Interviewer: The target is a cupin from Cytophagales, with this sequence: MSLTETYQYNGQGYYPFLIREGWQVAQLNYVEDRRPENIKSLEVHHLTDKAFMLIHGSALLVSAEINAENITYSMIHMNSGILYNIPKKVWHTVALKEETKVLIIEKDKTHLEDSELYDLNDKQYKQFLQEIHKIW

The starting design is a 71-residue helical minibinder: SLEEELGALRRAKFFLGHSYGYARGQLDQLPETPDNAQERQSIKFEIELLERKKEVVTREIARVEELIAQQ

A model of the two together, with the target as the first chain:
Amino acid sequence: MSLTETYQYNGQGYYPFLIREGWQVAQLNYVEDRRPENIKSLEVHHLTDKAFMLIHGSALLVSAEINAENITYSMIHMNSGILYNIPKKVWHTVALKEETKVLIIEKDKTHLEDSELYDLNDKQYKQFLQEIHKIW
Amino acid sequence: SLEEELGALRRAKFFLGHSYGYARGQLDQLPETPDNAQERQSIKFEIELLERKKEVVTREIARVEELIAQQ
């Protein structure tokens, strides 16, 4: 039994390697669903913030404001060593390129208890892709 | 409609993916001891169920996407 615990995840997709009361640390690794062309929805959490940090690779952190049919996207090409916090009630998603790993710090059970999805319509999706392609 | 069905399937895939990752994380953080054997087995069954559900939803998404493309 070690006094220091170590964790590593080299699979695809979402994996929380530390789950504690009130907080968890997860990693999101590249999976095909995280390619821009495969991102068809935004997500929001109403009760908690969600923080992101790039470990390796290339990731685009997307925030959005939805006003009726119109979406204003804010897109950040993530840099290593910077912590990006998405406040509660902010629509967001993250796009990844191959071999990318992103650390996520969040309230425990957020995806079980506090997640809502917004499905992009054709116009919103095309705008999403157009804006991504301008900077990534 | 097919578009509504696709939306529901994509929503299901999103939540199944996160539930799967969470269950995997739970199992890996639960020590392999006799006291935990029953709980570990329960989580393993949940993981297997989630894998099957993910496979079904993925196939259904592909089927519905093909039908929409044929419209």

Where does it sit?

Designer: Its first helix lies across the target's Tyr14 to Ile19 stretch, His111 and Leu117, with charged target residues such as Asp33 and Asp119 nearby. Every structure and outcome here comes from computation, with no affinity measured.

Interviewer: Take binder Phe15 to His, His18 to Ser and Tyr22 to Met. The originals touch target Leu117, His111 and Ile19 respectively, among others. True or false: this design would outperform the start.

Designer: False, it is predicted to underperform badly, with no reliable placement. Altering three contacting rings together probably costs too much packing.

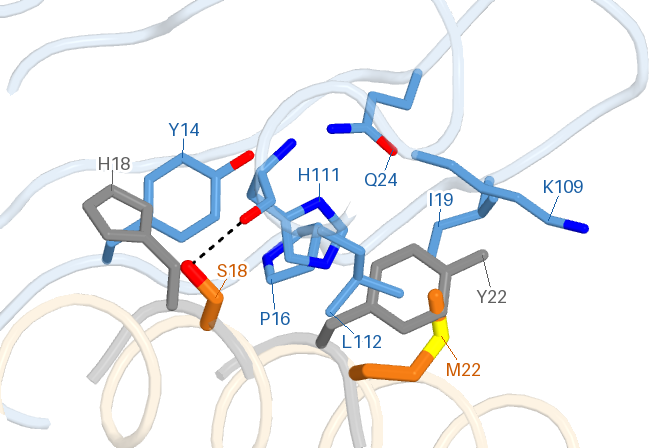
Tyr22 to Met and His18 to Ser near target Ile19 and His111, with old side chains gray, new ones orange and target residues blue. Throughout, dashed lines are the polar contacts of just the one model drawn; only those that persist from model to model count as bonds in the text.

Interviewer: Suppose we have Arg10 to Glu, Phe14 to Val and His18 to Gln, where the originals meet target Lys40, Leu117 and His111 respectively. Would the binder become poorer?

Designer: Yes, far poorer in the prediction, and its position is uncertain. Losing two rings may outweigh any relief of repulsion from Lys40.

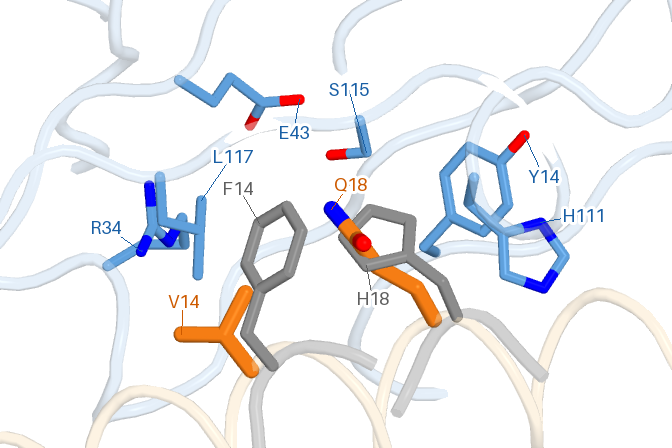
His18 to Gln and Phe14 to Val near target His111 and Leu117.

Interviewer: How does binding shift with Gly7 to Asn and His18 to Tyr? Gly7 has no steady contact, while His18 rests against target Tyr14 and His111.

Designer: Predicted binding shifts upward, making this the parent sequence, the one we build on. Tyr18 keeps both contacts, and its longer reach adds a hydrogen bond to target Arg34. Asn7 only grazes target Asp119, so I suspect the tyrosine matters more.

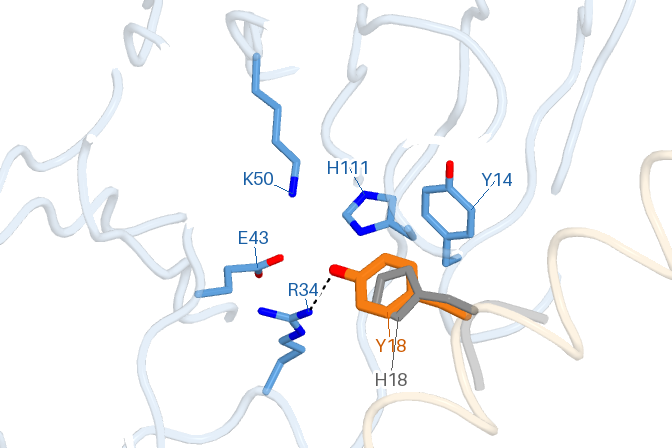
His18 to Tyr among target Tyr14, Arg34 and His111.

Interviewer: I'm worried Phe15 to Tyr, Gly21 to Ala and Asp28 to Asn might wreck binding. Phe15 touches target Ser115 and Leu117, Gly21 skims target Tyr14, and Asp28 hydrogen-bonds to target Tyr15. Should I be?

Designer: No, predicted binding is about the same, so the parent sequence stays. The new tyrosine bonds to Ser115's backbone and Ala21 meets Tyr14, but Asn28 loses its hydrogen bond. Gains and losses may cancel.

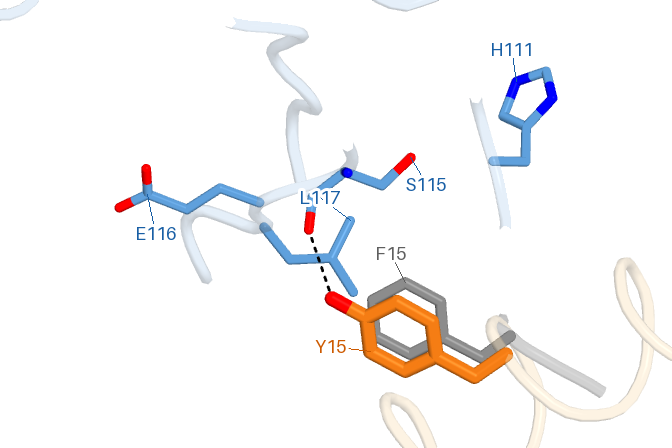
Phe15 to Tyr beside target Ser115 and Leu117.

Interviewer: Arg11 and Lys13 form salt bridges with target Asp119 and Asp33, and Tyr22 touches target Ile19 and Leu112. Where do Arg11 to Tyr, Lys13 to Tyr and Tyr22 to Glu land us?

Designer: Far below the parent sequence, with no dependable pose predicted. Both bridging charges go, and glutamate probably suits those greasy neighbors poorly.

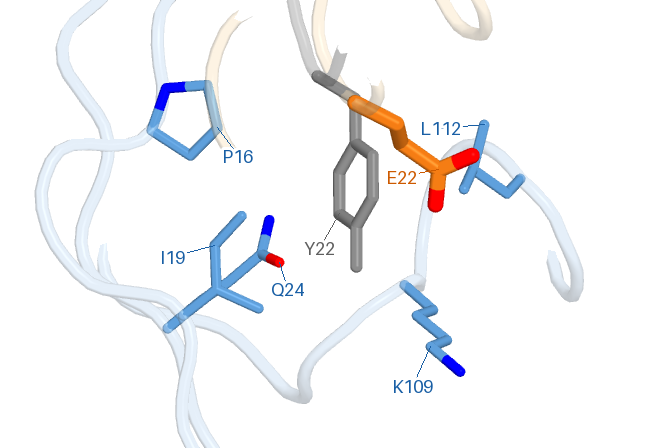
Tyr22 to Glu, overlaid on the earlier pose, near target Ile19 and Leu112.

Interviewer: Gly25 just brushes target Tyr15, Pro16 and Ile19. True or false: Gly25 to Trp would outperform the parent sequence.

Designer: True, it is predicted to, and we keep it. Tryptophan lies against all three and hydrogen-bonds to target Phe17's backbone, apparently filling space that glycine leaves empty.

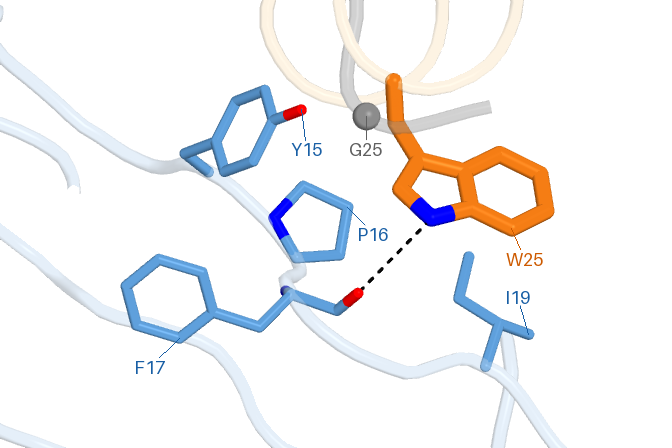
Gly25 to Trp beside target Tyr15, Pro16, Phe17 and Ile19.

Interviewer: Suppose we make Asn7 to Lys, Arg11 to Asn and Tyr18 to Trp. Asn7 touches target Asp119, Arg11 bridges to it, and Tyr18 bonds to target Arg34. A poorer binder?

Designer: Yes, a much poorer one, computationally. Lys7 touches Asp119 without replacing the lost salt bridge, and Trp18 keeps the ring contacts but not the Arg34 bond. Those missing polar links are plausible causes.

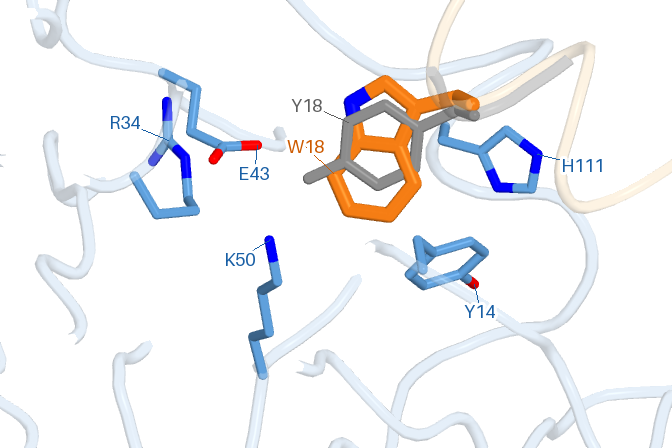
Tyr18 to Trp near target Tyr14, Arg34 and His111.

Interviewer: Can you tell me how binding shifts with Phe15 to Tyr, Trp25 to Ser and Glu48 to Ala? Phe15 touches target Ser115 and Leu117, Trp25 covers target Pro16 and its neighbors, and Glu48, on the second helix, has no steady partner.

Designer: Upward in the model, giving a new parent sequence. Binder Tyr15 keeps its packing and bonds to Ser115's backbone, Ser25 bonds to Pro16's backbone, and Tyr18 gains a bond to target Glu43. Ala48 stays out of contact. No single change can take the credit, but bulk at 25 seems dispensable.

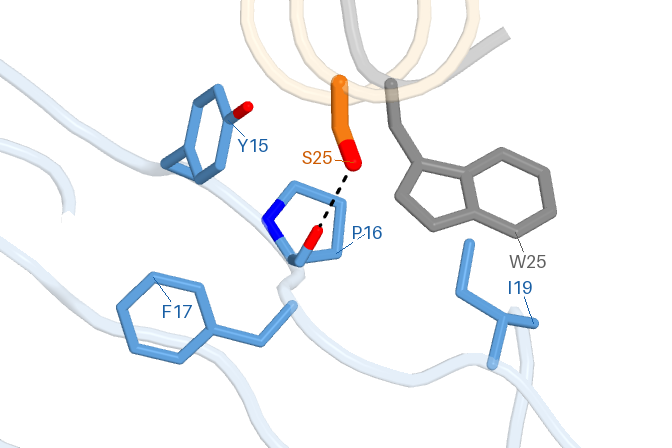
Trp25 to Ser beside target Tyr15 and Pro16.

Interviewer: Asp28 hydrogen-bonds to target Tyr15, and Gln29 to target Phe17's backbone. Should I worry about Asp28 to Val with Gln29 to Val?

Designer: Yes, binding is predicted to worsen sharply. Val28 hardly reaches Tyr15, and Val29 has no lasting contact. Valine's side chain cannot hydrogen-bond, which likely loosens this end of the helix.

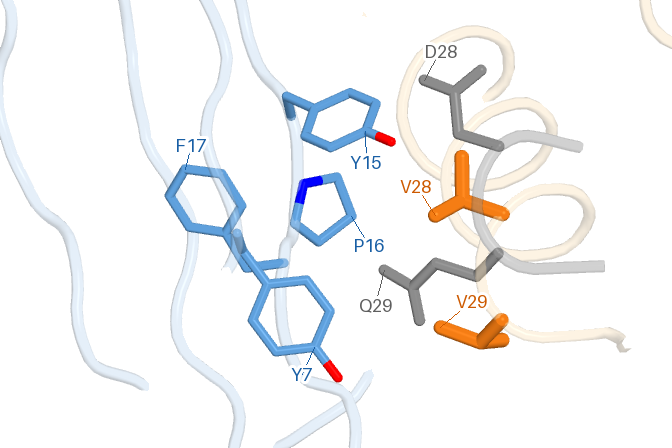
Gln29 to Val and Asp28 to Val near target Tyr15 and Phe17.

Interviewer: Where does a design with Arg11 to Phe, Gly21 to Ser and Lys54 to Leu land? Arg11 pairs with target Asp119, Gly21 skims target Tyr14, and Lys54 has no regular partner.

Designer: Far below the parent sequence in the prediction, without a trustworthy pose. I suspect the lost salt bridge, though the other changes could contribute.

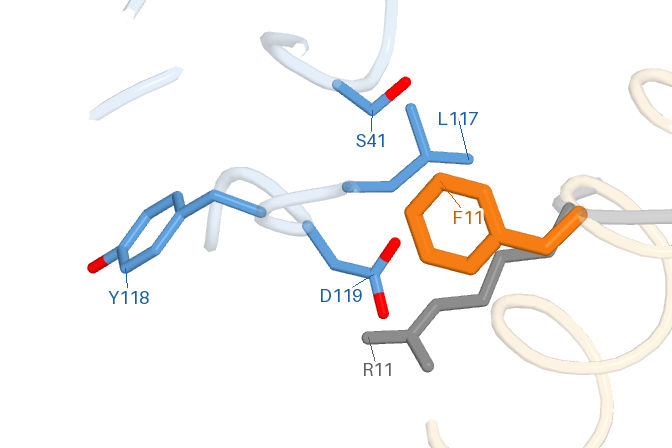
Arg11 to Phe, overlaid on the earlier pose, near target Leu117 and Asp119.

Interviewer: Tyr18 bonds to target Arg34 and Glu43, Tyr22 nestles among target Pro16, Ile19 and Leu112, and Asp28 bonds to target Tyr15. True or false: Tyr18 to Thr, Tyr22 to Trp and Asp28 to Glu would outperform the parent sequence.

Designer: False, the design is predicted to fall far short, and no convincing complex emerges. Threonine probably cannot reach tyrosine's partners, and tryptophan may crowd its site.

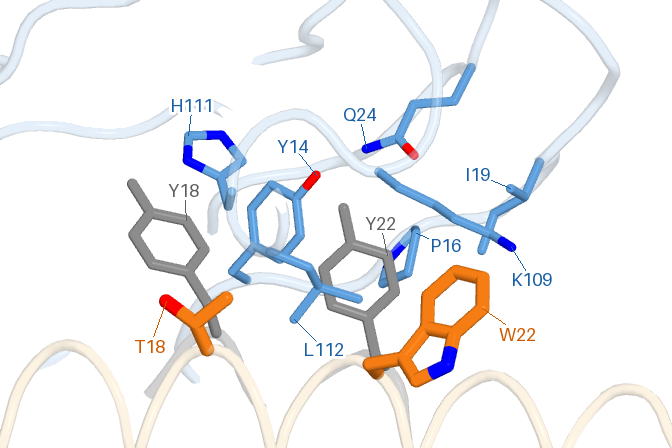
Tyr22 to Trp and Tyr18 to Thr, overlaid on the earlier pose, near target Ile19 and His111.

Interviewer: Arg10 lies against the like-charged target Lys40, and Arg11 against target Leu117 and Asp119. Suppose we make Arg10 to Ala and Arg11 to Lys. Would the binder be poorer?

Designer: Yes, it is modelled as poorer. Lys11 keeps the salt bridge, but Ala10 scarcely touches Lys40, and binder Tyr15 loses hold of target Ser115. Charge pairing alone seems insufficient.

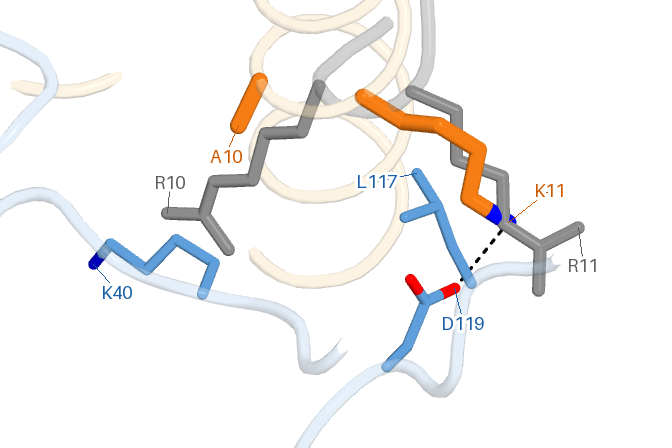
Arg11 to Lys and Arg10 to Ala near target Lys40, Leu117 and Asp119.

Interviewer: How does binding shift, if at all, with Lys13 to Glu, Phe14 to Leu and Tyr22 to Phe? Lys13 bridges to target Asp33, Phe14 touches target Glu43 and Leu117, and Tyr22 bonds to target Gln24.

Designer: Predicted binding holds about level, and the parent sequence stays. Glu13 faces a like charge, Leu14 retains Leu117, and Phe22 keeps the packing without the hydrogen bond. Neither the Asp33 bridge nor that hydroxyl looks essential.

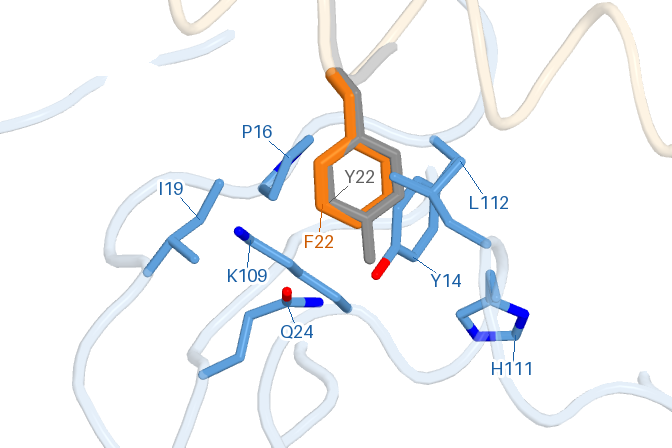
Tyr22 to Phe among target Pro16, Ile19, Gln24 and Leu112.

Interviewer: Arg24 leans on target Tyr15. I'm worried Arg24 to Lys might hurt binding. Should I be?

Designer: No, it seems to leave predicted binding alone. Lysine, also long and positive, makes the same contact. We retain arginine.

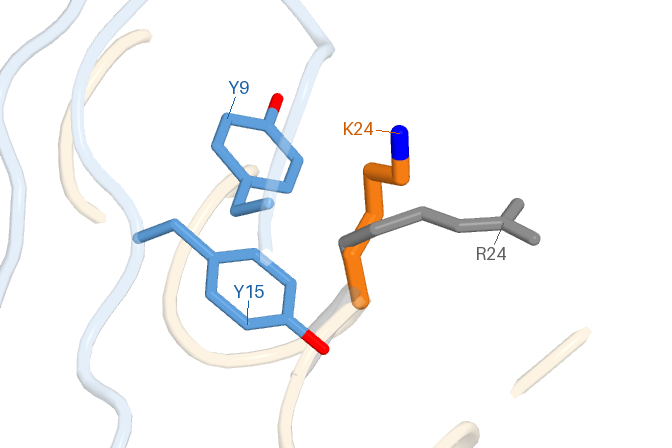
Arg24 to Lys near target Tyr9 and Tyr15.

Interviewer: Where do Lys13 to Leu and Ser25 to Asn land us? Lys13 pairs with target Asp33, and Ser25 touches target Tyr15 and Pro16.

Designer: Far below the parent sequence, by prediction. Leu13 barely meets Asp33. Asn25 adds a bond to target Phe17's backbone but loses packing against Pro16, while the binder's bonds to target Ser115 and Glu43 vanish. Since the design with Glu13 holds level, a shifted fit seems likelier than the lost bridge alone.

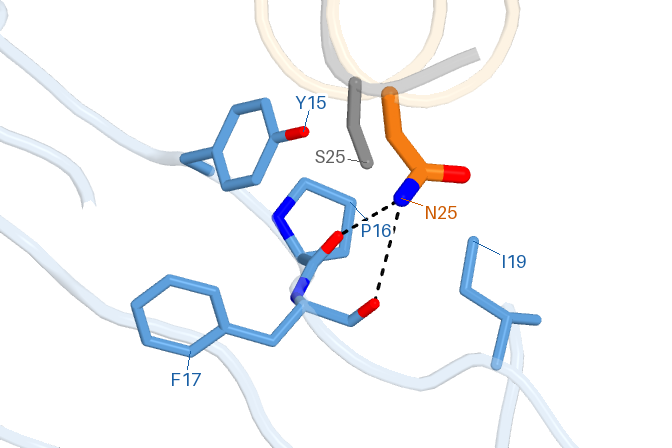
Ser25 to Asn beside target Tyr15, Pro16 and Phe17.

Interviewer: Ser42, on the second helix, has no steady target contact. True or false: Ser42 to Ala would outperform the parent sequence.

Designer: False, the two are predicted to tie, probably because alanine also stays clear of the target. Serine remains.

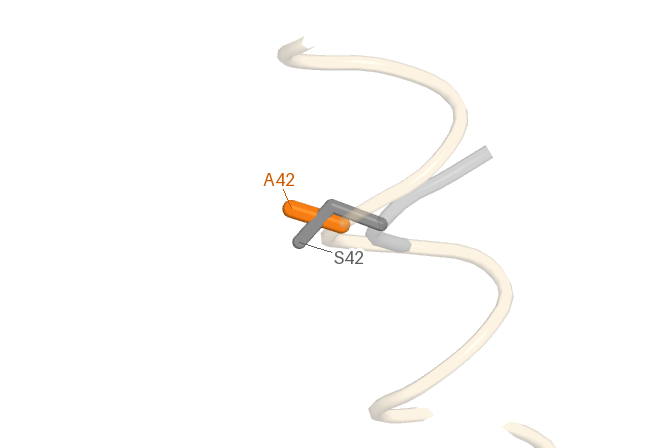
Ser42 to Ala, with no target residue close enough to draw.

Interviewer: Which design is best overall?

Designer: The one carrying Gly7 to Asn, Phe15 to Tyr, His18 to Tyr, Gly25 to Ser and Glu48 to Ala. It is predicted to bind far better than the start, with a confidently modelled interface: SLEEELNALRRAKFYLGYSYGYARSQLDQLPETPDNAQERQSIKFEIALLERKKEVVTREIARVEELIAQQ

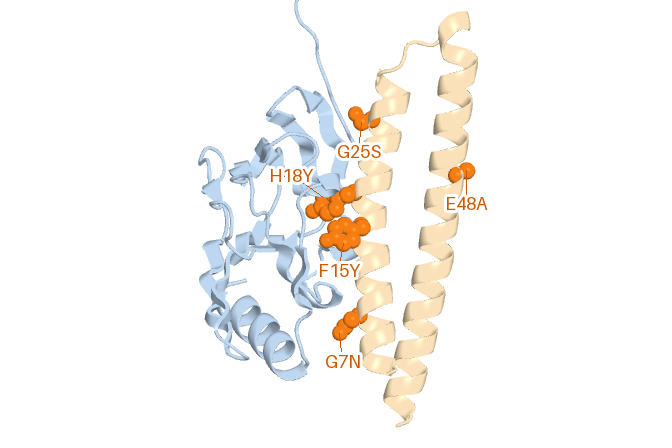
The final complex, target pale blue and binder pale orange, with side chains that differ from the start as orange spheres.

Interviewer: So what does this target want from a binder?

Designer: The predictions favor a first helix with a nonpolar center and well-placed hydrogen bonds. Binder Tyr18 reaches target Arg34 and Glu43, and binder Tyr15 reaches target Ser115. Position 22 suits Tyr or Phe, and 14 suits Phe or Leu. Arg11 pairs with target Asp119, while Asp28 and Gln29 hold the other end. At 25, Ser or Trp can combine packing against target Pro16 with a backbone bond. Position 24 accepts Arg or Lys.

The predictions disfavor designs that lose the rings at 18 or 22, replace Arg11, or put valines at both 28 and 29, though these warnings all rest on changes made in combination.